# Shaping a nanobody for the charged strand edge of an MpsC domain

A protein surface rich in charged side chains is awkward to bind, because every polar group that gives up its water needs a new partner. This site, on the Na+-translocating membrane potential-generating system MpsC domain-containing protein from a Tissierellia bacterium, posed that problem across several strands and a neighboring helix. The binder was a nanobody with three binding loops, CDR1 to CDR3.

Target sequence: MKRREREKYKARKIIDELTGYLLRNNIKKLSIYLEIEEDRINISLWGQLTCTIPDLEDVIKLMNAKRVPEMEEYYEHLLGSGINANDMNLLGAMVDEASYELKEDRLEVRVTRFI

Starting nanobody: QVQLVESGGGLVQAGDSLRLSCAASGRTSSFAIMGWFRQALGKEREFVAVISGSDGSTYYTDSVKGRFTISRDNAKNTVYLQMNSLKPEDTAVYYCARTIGYYEYNGNIYVTVDYWGQGTQVTVSS

A model of the two together, with the target as the first chain:
Amino acid sequence: MKRREREKYKARKIIDELTGYLLRNNIKKLSIYLEIEEDRINISLWGQLTCTIPDLEDVIKLMNAKRVPEMEEYYEHLLGSGINANDMNLLGAMVDEASYELKEDRLEVRVTRFI
Amino acid sequence: QVQLVESGGGLVQAGDSLRLSCAASGRTSSFAIMGWFRQALGKEREFVAVISGSDGSTYYTDSVKGRFTISRDNAKNTVYLQMNSLKPEDTAVYYCARTIGYYEYNGNIYVTVDYWGQGTQVTVSS
């Protein structure tokens, strides 16, 4: 798989994990923005909360942790095997920066992967 | 990793203006939520201002509203704090911060910081 196609695949998997996370926490009116630039992938998700998400900051901190090449390689193999990676650790392995803004019940999560 | 370097501090007279700059080195996103904090001698570090990564909305602590303005230049990965009508009580070490998020509750802003700058001293003499 060419490098550019692998990065597009990773972008889709990051979106799948984030969407799954937010949907499991009952977010409504979910919107997704994807931008693939030459040196980075930017993803924003926003929607309306129906309840608090107790572990939100922990998940954001996980995504801000320095990526470890061995963990990224592991999850790349897992993705290629067809096993469903419902695992927030995939986000830590694939994402470089993350943040959130919560204004009233409107949540926005933003993540960046550097290529 | 990201490094934050503040500049622009100094000694000024009450009523003067000063502009602080915070340059982010390393790779970082334009979505980063940036803020300024300050710490006066013998006091706890306190929130001054934050600028939203999503829509550029700004929030300030009450004591600086109308006098301080936070802004951002994403092309330069730089955040600014324009401080007008400076008072002796503004004397502090000013810290740039990158945050992982904020939320608004009951009119208050709560901010969680993941990177701090080294700080720049601002001294306002009467």

Every structure and outcome here came from computation, with no affinity measured. Residues are numbered sequentially along each chain, not by an antibody scheme.

At the start, the binder's CDR1 lay across the target's strands, reaching D39 and E97, while CDR2 faced target E101. CDR3 paired its backbone with target Y100 and L102, as adjacent strands do in a sheet. Each trial edited the best design so far and was compared with it.

## Trial 1: S30R/G101S/Y102W

S30R/G101S/Y102W was predicted to be advantageous and was carried forward. In CDR1, R30 formed a salt bridge with target E35, where serine had made no steady contact. In CDR3, S101 packed against target Y100, which glycine had only grazed. Binder W102 gave up the tyrosine's hydrogen bond to target E101 but kept its backbone pairing and its packing on target E101 and K103. Any of the three could have contributed.

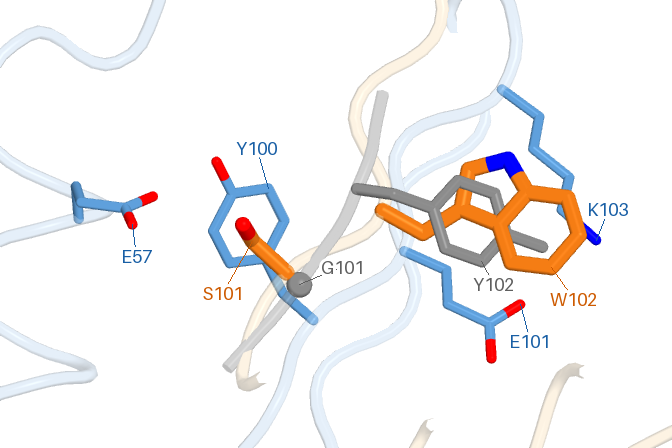
Y102W and G101S near target E57, Y100, E101 and K103, with old side chains gray, new ones orange and target residues blue. Here and below, any dashes link polar atoms that lie close in one sampled model; some don't hold up in repeat predictions, and the text doesn't count them.

## Trial 2: T28N/G53T/I100V

T28N/G53T/I100V was predicted to be severely damaging, and no reliable binding pose emerged. Binder T28 had hydrogen-bonded to target R40 and E97, G53 had sat beside target E101, and I100 had packed on the target helix at I60 and K61. Valine might have shortened that reach, or threonine crowded the glycine's space, but neither could be confirmed.

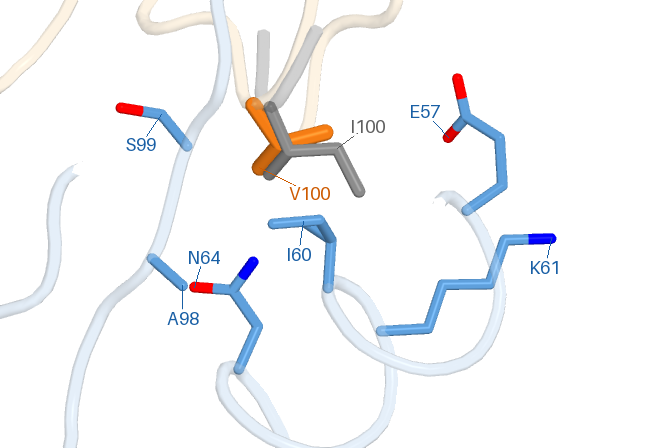
I100V near target I60, K61 and N64.

## Trial 3: R27K/S29I/R30F/S101T

The combination R27K/S29I/R30F/S101T was predicted to be damaging. Binder K27 abandoned target D39 for a salt bridge with E97. I29 lost serine's hydrogen bonds to target E97 and T112, and F30 lost the bridge to target E35. Although binder T101 gained a hydrogen bond to target E57, that apparently could not offset stripping CDR1 of polar contacts.

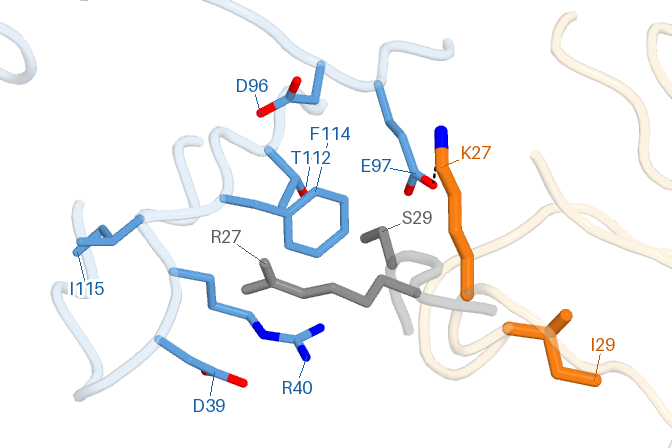
R27K and S29I near target D39, E97, T112 and F114.

## Trial 4: S101Y/Y103V

Two CDR3 edits, S101Y/Y103V, were predicted to be damaging. Binder Y101 reached target E57 and I60, and V103 touched target Y100 as well as L102. Meanwhile, binder I100 lost its packing on target I60, and binder T112 its hydrogen bond to E57. The tyrosine may have displaced existing contacts in making its own.

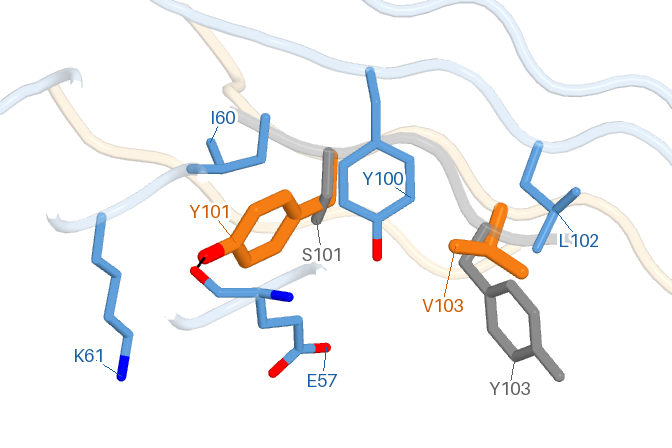
S101Y and Y103V near target E57, I60, Y100 and L102.

## Trial 5: S54E/I100A/W102Y

For S54E/I100A/W102Y, the predicted effect was strongly damaging. Binder A100 kept the backbone pairing with target Y100 but no longer reached I60 or K61, a plausible cost of so short a side chain. Binder E54 rested on target R110, as serine had, without forming a salt bridge. Y102 made the same contacts as the tryptophan it replaced.

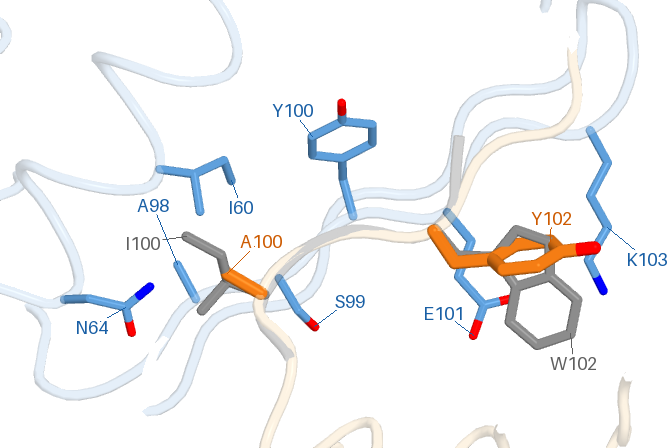
W102Y and I100A near target I60, Y100, E101 and K103.

## Trial 6: F31L/E104Y

F31L/E104Y was also predicted to be damaging. The binder's F31 ring had covered target N42 and R110, whereas leucine kept only R110, adding a backbone hydrogen bond there. Binder Y104 extended the backbone pairing to target E104 but stopped packing on K103. The bridge from binder R30 to target E35 also vanished, suggesting that CDR1 sat less well.

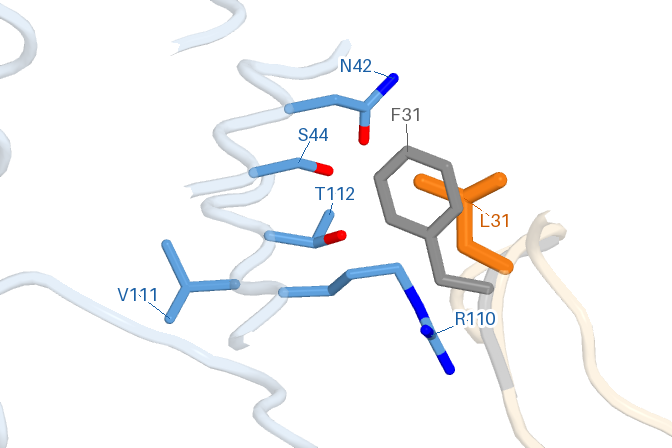
F31L near target N42, S44 and R110.

## Trial 7: R27Y/S54T/I100K/E104Y

R27Y/S54T/I100K/E104Y was predicted to be heavily damaging and gave no trustworthy pose. The edits removed the binder arginine that had paired with target D39 and put a lysine where I100 had packed beside target K61. Lost attraction and added repulsion were both plausible, but could not be separated from the changes at binder positions 54 and 104.

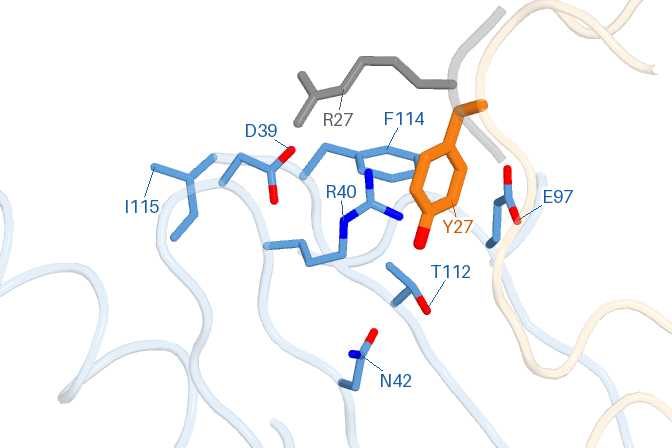
R27Y, laid onto the earlier design's pose, near target D39, R40 and F114.

## Trial 8: I33G/S57Y/E104I/T112Y

Together, I33G/S57Y/E104I/T112Y were predicted to be damaging. Binder G33 lacked the side chain that had packed on target S99 and E101. Y57 traded serine's hydrogen bond to target K103 for packing, and binder Y112 lost the hydrogen bond to target E57. Binder I104 no longer paired its backbone with target L102, showing that side-chain edits can cost main-chain contacts too.

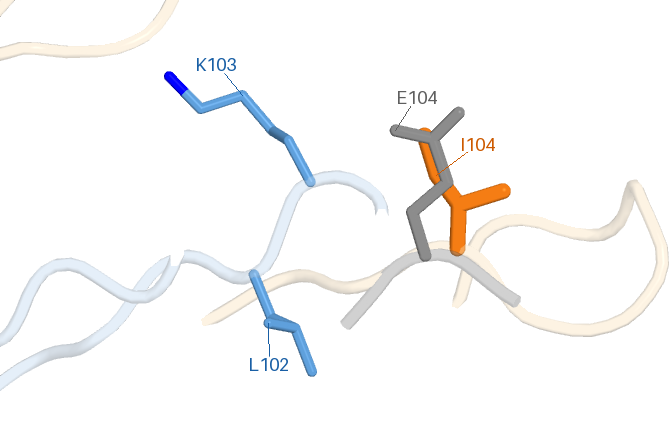
E104I near target L102 and K103.

## Trial 9: S52N/G53N/S101R/W102Y

S52N/G53N/S101R/W102Y was predicted to be very damaging, leaving the binder without a dependable pose. Binder S52 had hydrogen-bonded to target E101, with G53 close alongside, and two asparagines may have been too bulky there. The CDR3 edits simultaneously changed residues lying along target Y100 to K103, so the cause remained open.

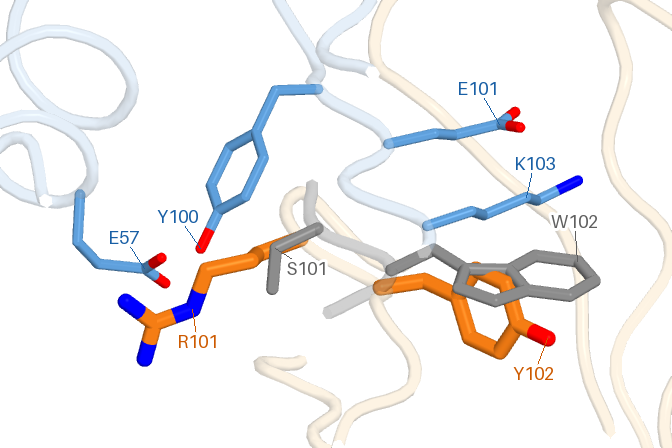
S101R and W102Y, laid onto the earlier design's pose, near target E57, Y100, E101 and K103.

## Trial 10: R27Y/D55W

The pair R27Y/D55W was predicted to be severely damaging. Binder Y27 still packed on target F114 but lost both the salt bridge and the hydrogen bond to D39, and binder T28 let go of target E97. In CDR2, W55 removed a negative charge near target E101 and reached target W46 and E108. Those apparent gains did not rescue the variant, which hinted that the CDR1 contacts mattered more.

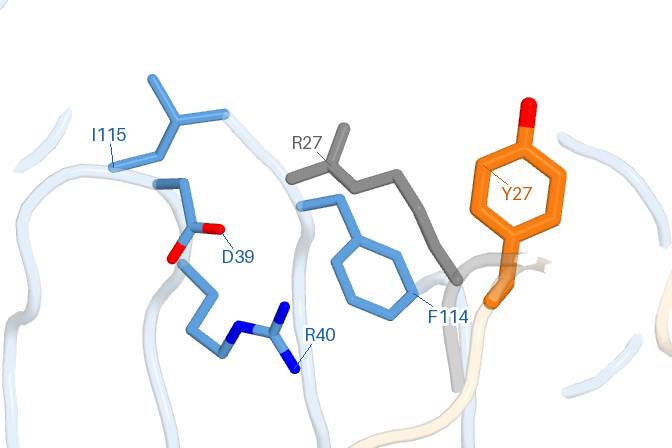
R27Y near target D39, R40 and F114.

## Trial 11: R27K/S52G/D114N

R27K/S52G/D114N was predicted to be strongly damaging. Despite keeping the positive charge, binder K27 lost target D39 and only packed on F114, perhaps because lysine lacks arginine's broad array of hydrogen-bond donors. Binder G52 had no hydroxyl to offer target E101. Binder N114, like the aspartate before it, scarcely met target N64.

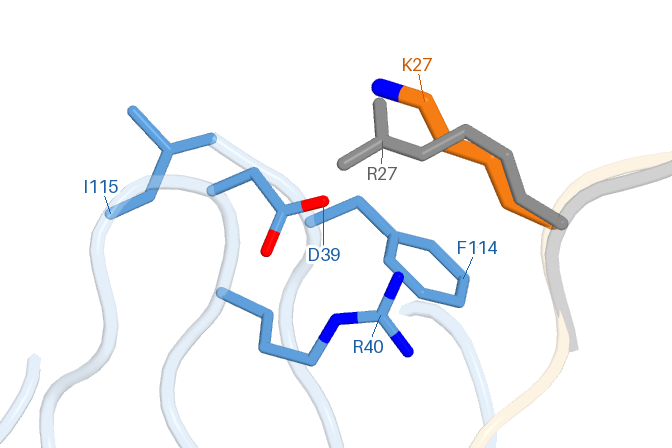
R27K near target D39, F114 and I115.

## Trial 12: G53Y/S57Y

Two CDR2 edits, G53Y/S57Y, were predicted to be heavily damaging, with no credible pose. Binder G53 had lain next to target E101, and S57 had hydrogen-bonded to target K103. Since S57Y had been compatible with a pose in trial 8, suspicion fell on G53Y. The glycine may have supplied room or a backbone shape that larger residues could not.

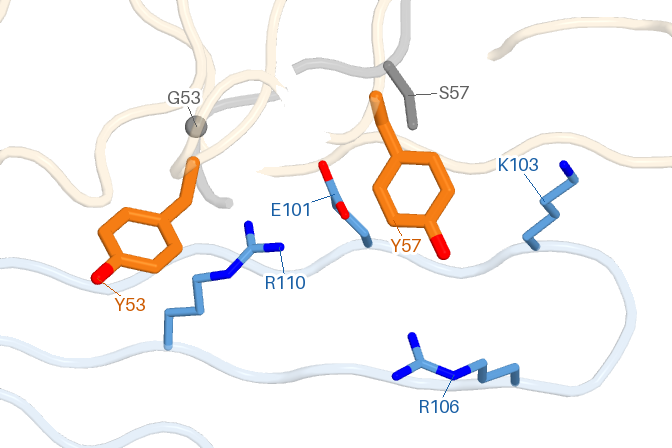
S57Y and G53Y near target E101, K103 and R110.

## Trial 13: S54G/Y103H

S54G/Y103H was predicted to be advantageous and became the best design so far. Binder G54 gave up serine's packing on target R110, while H103 packed on target L102 as tyrosine had. Binder N106 gained a backbone hydrogen bond to target E104. The contacts explained little, though a second glycine may have let CDR2 settle more comfortably.

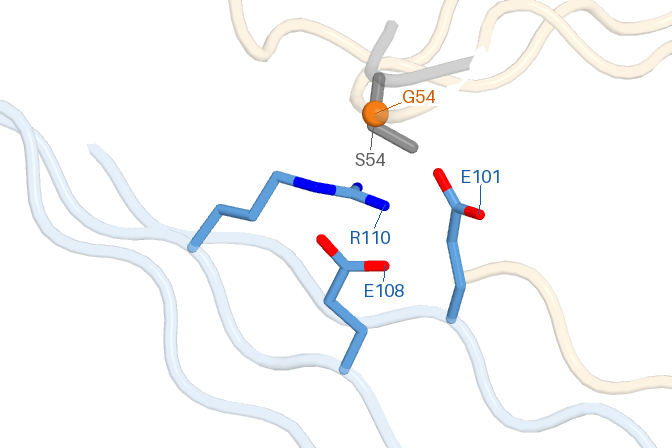
S54G near target E101, E108 and R110.

## Trial 14: R27K/S52Y/G54R/D55T

The predicted effect of R27K/S52Y/G54R/D55T was severely damaging. Binder K27 again lost the hydrogen bond to the target's D39 backbone, and Y52 merely packed on target E101 where serine had hydrogen-bonded. Binder R54 reached target Y33, and T55 found no partner. Binder S57 and W102 both lost target K103, as though the bulkier CDR2 had shifted its neighbors.

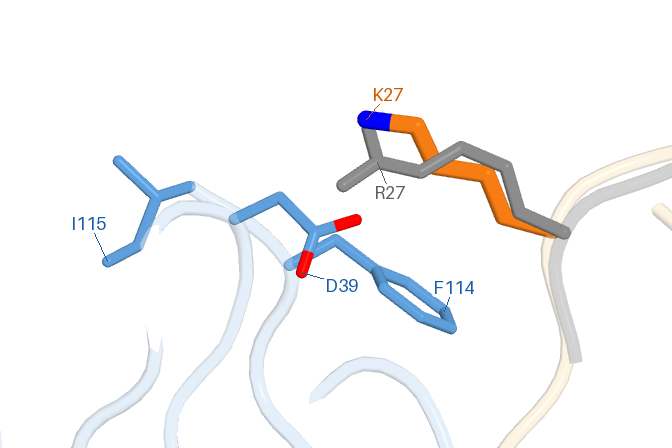
R27K near target D39, F114 and I115.

## Trial 15: T28I/I100L/Y105R/I109S

T28I/I100L/Y105R/I109S was predicted to be advantageous, and all four edits were kept. Binder I28 preserved the backbone hydrogen bond to target R40, and L100 preserved both the helix packing and the strand pairing. R105 and S109 made little or no target contact. The gains appeared elsewhere: binder S29 packed on target E97, F31 reached target I43, and R98 hydrogen-bonded to target N64. That suggested a subtle reseating, attributable to no single edit.

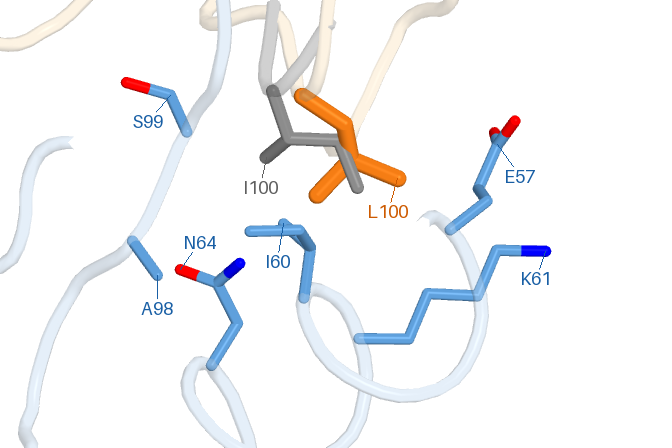
I100L near target I60, K61 and N64.

## Trial 16: I28L/S101W

I28L/S101W was predicted to be tolerated, with no clear change, and was not adopted. Binder L28 kept the backbone bond to target R40. W101 spread over target E57, I60, K61 and Y100, but binder L100 lost K61. Much as in trial 4, a large ring at this position seemed to compete with its neighbor for the helix.

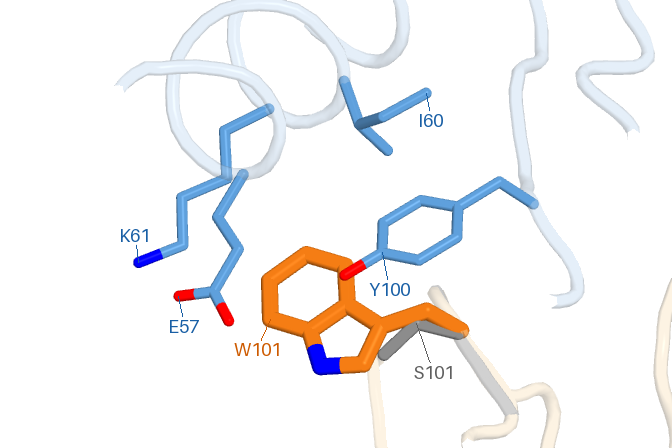
S101W near target E57, I60, K61 and Y100.

## Trial 17: S29M/I33W/S101W/D114K

S29M/I33W/S101W/D114K was predicted to be very damaging and yielded no convincing pose. Because S101W had just been tolerated, the other edits were likelier causes. Methionine removed the binder's S29 hydroxyl beside target E97 and T112, and tryptophan may have overfilled the space where binder I33 met target S99 and E101. Binder D114 had made only glancing contact.

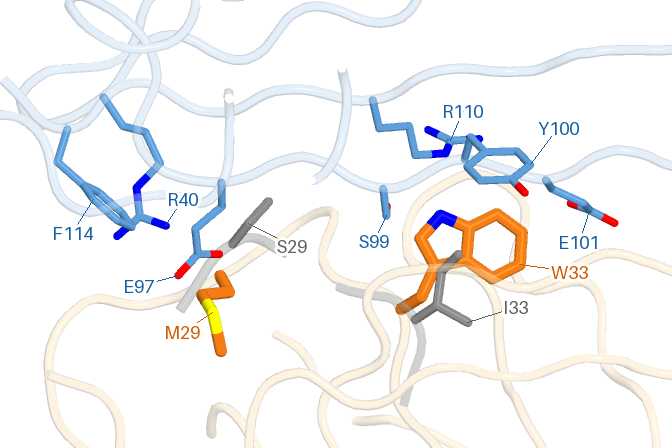
S29M and I33W near target E97, S99, E101 and R110.

## Trial 18: T99L/H103I

T99L/H103I was predicted to be advantageous and was retained. Binder L99, like threonine, only brushed target S99. I103 gave up histidine's hydrogen bond to target Y100 but kept the packing on Y100 and L102. A nonpolar side chain may have suited that greasy patch better, although the contacts did not settle which edit helped.

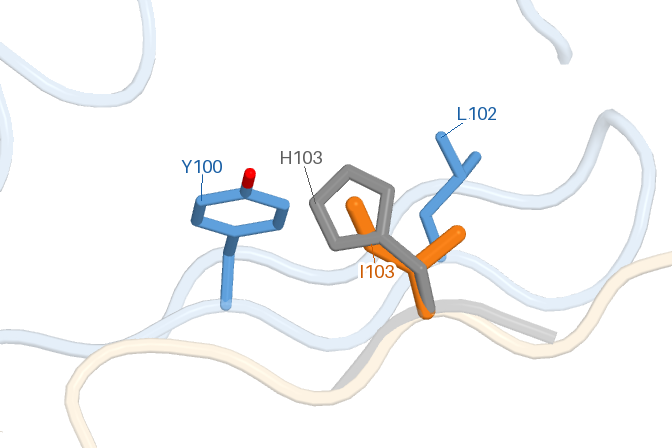
H103I near target Y100 and L102.

## What this target wants from a binder

The best design overall came from trial 18. It had a confidently modelled interface and was predicted to be far better than the start.

Final nanobody: QVQLVESGGGLVQAGDSLRLSCAASGRISRFAIMGWFRQALGKEREFVAVISGGDGSTYYTDSVKGRFTISRDNAKNTVYLQMNSLKPEDTAVYYCARLLSWIERNGNSYVTVDYWGQGTQVTVSS

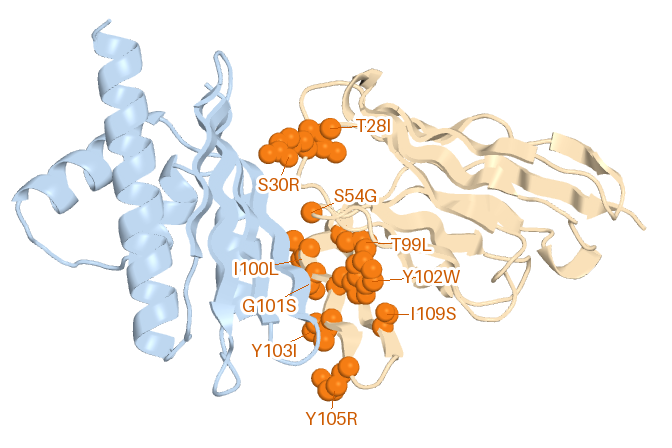
The final complex, with the target pale blue, the binder pale orange and side chains that differ from the start as orange spheres.

In CDR1, the predictions favored arginine at 27, lying on target F114 and hydrogen-bonding to the backbone of D39 and I115. They also favored serine at 29 for target E97 and T112, arginine at 30 for target E35, phenylalanine at 31 across target N42 and R110, and isoleucine at 33 against target S99 and E101.

In CDR2, they favored small residues: serine at 52 and glycines at 53 and 54 around target E101, with serine at 57 for target K103.

In CDR3, they favored backbone pairing along target Y100 to E104, supported by leucine at binder position 100 against the helix, tryptophan at 102 over target E101 and K103, and isoleucine at 103 on target Y100 and L102. Binder R98 held a salt bridge to target E97, and serine sufficed at binder position 101.

The predictions disfavored replacing binder R27, even with lysine, enlarging binder positions 52 to 54, and shortening or charging binder position 100. Since edits always came in groups, these were patterns rather than isolated effects. Across them, extra bulk generally failed to pay when it cost existing contacts.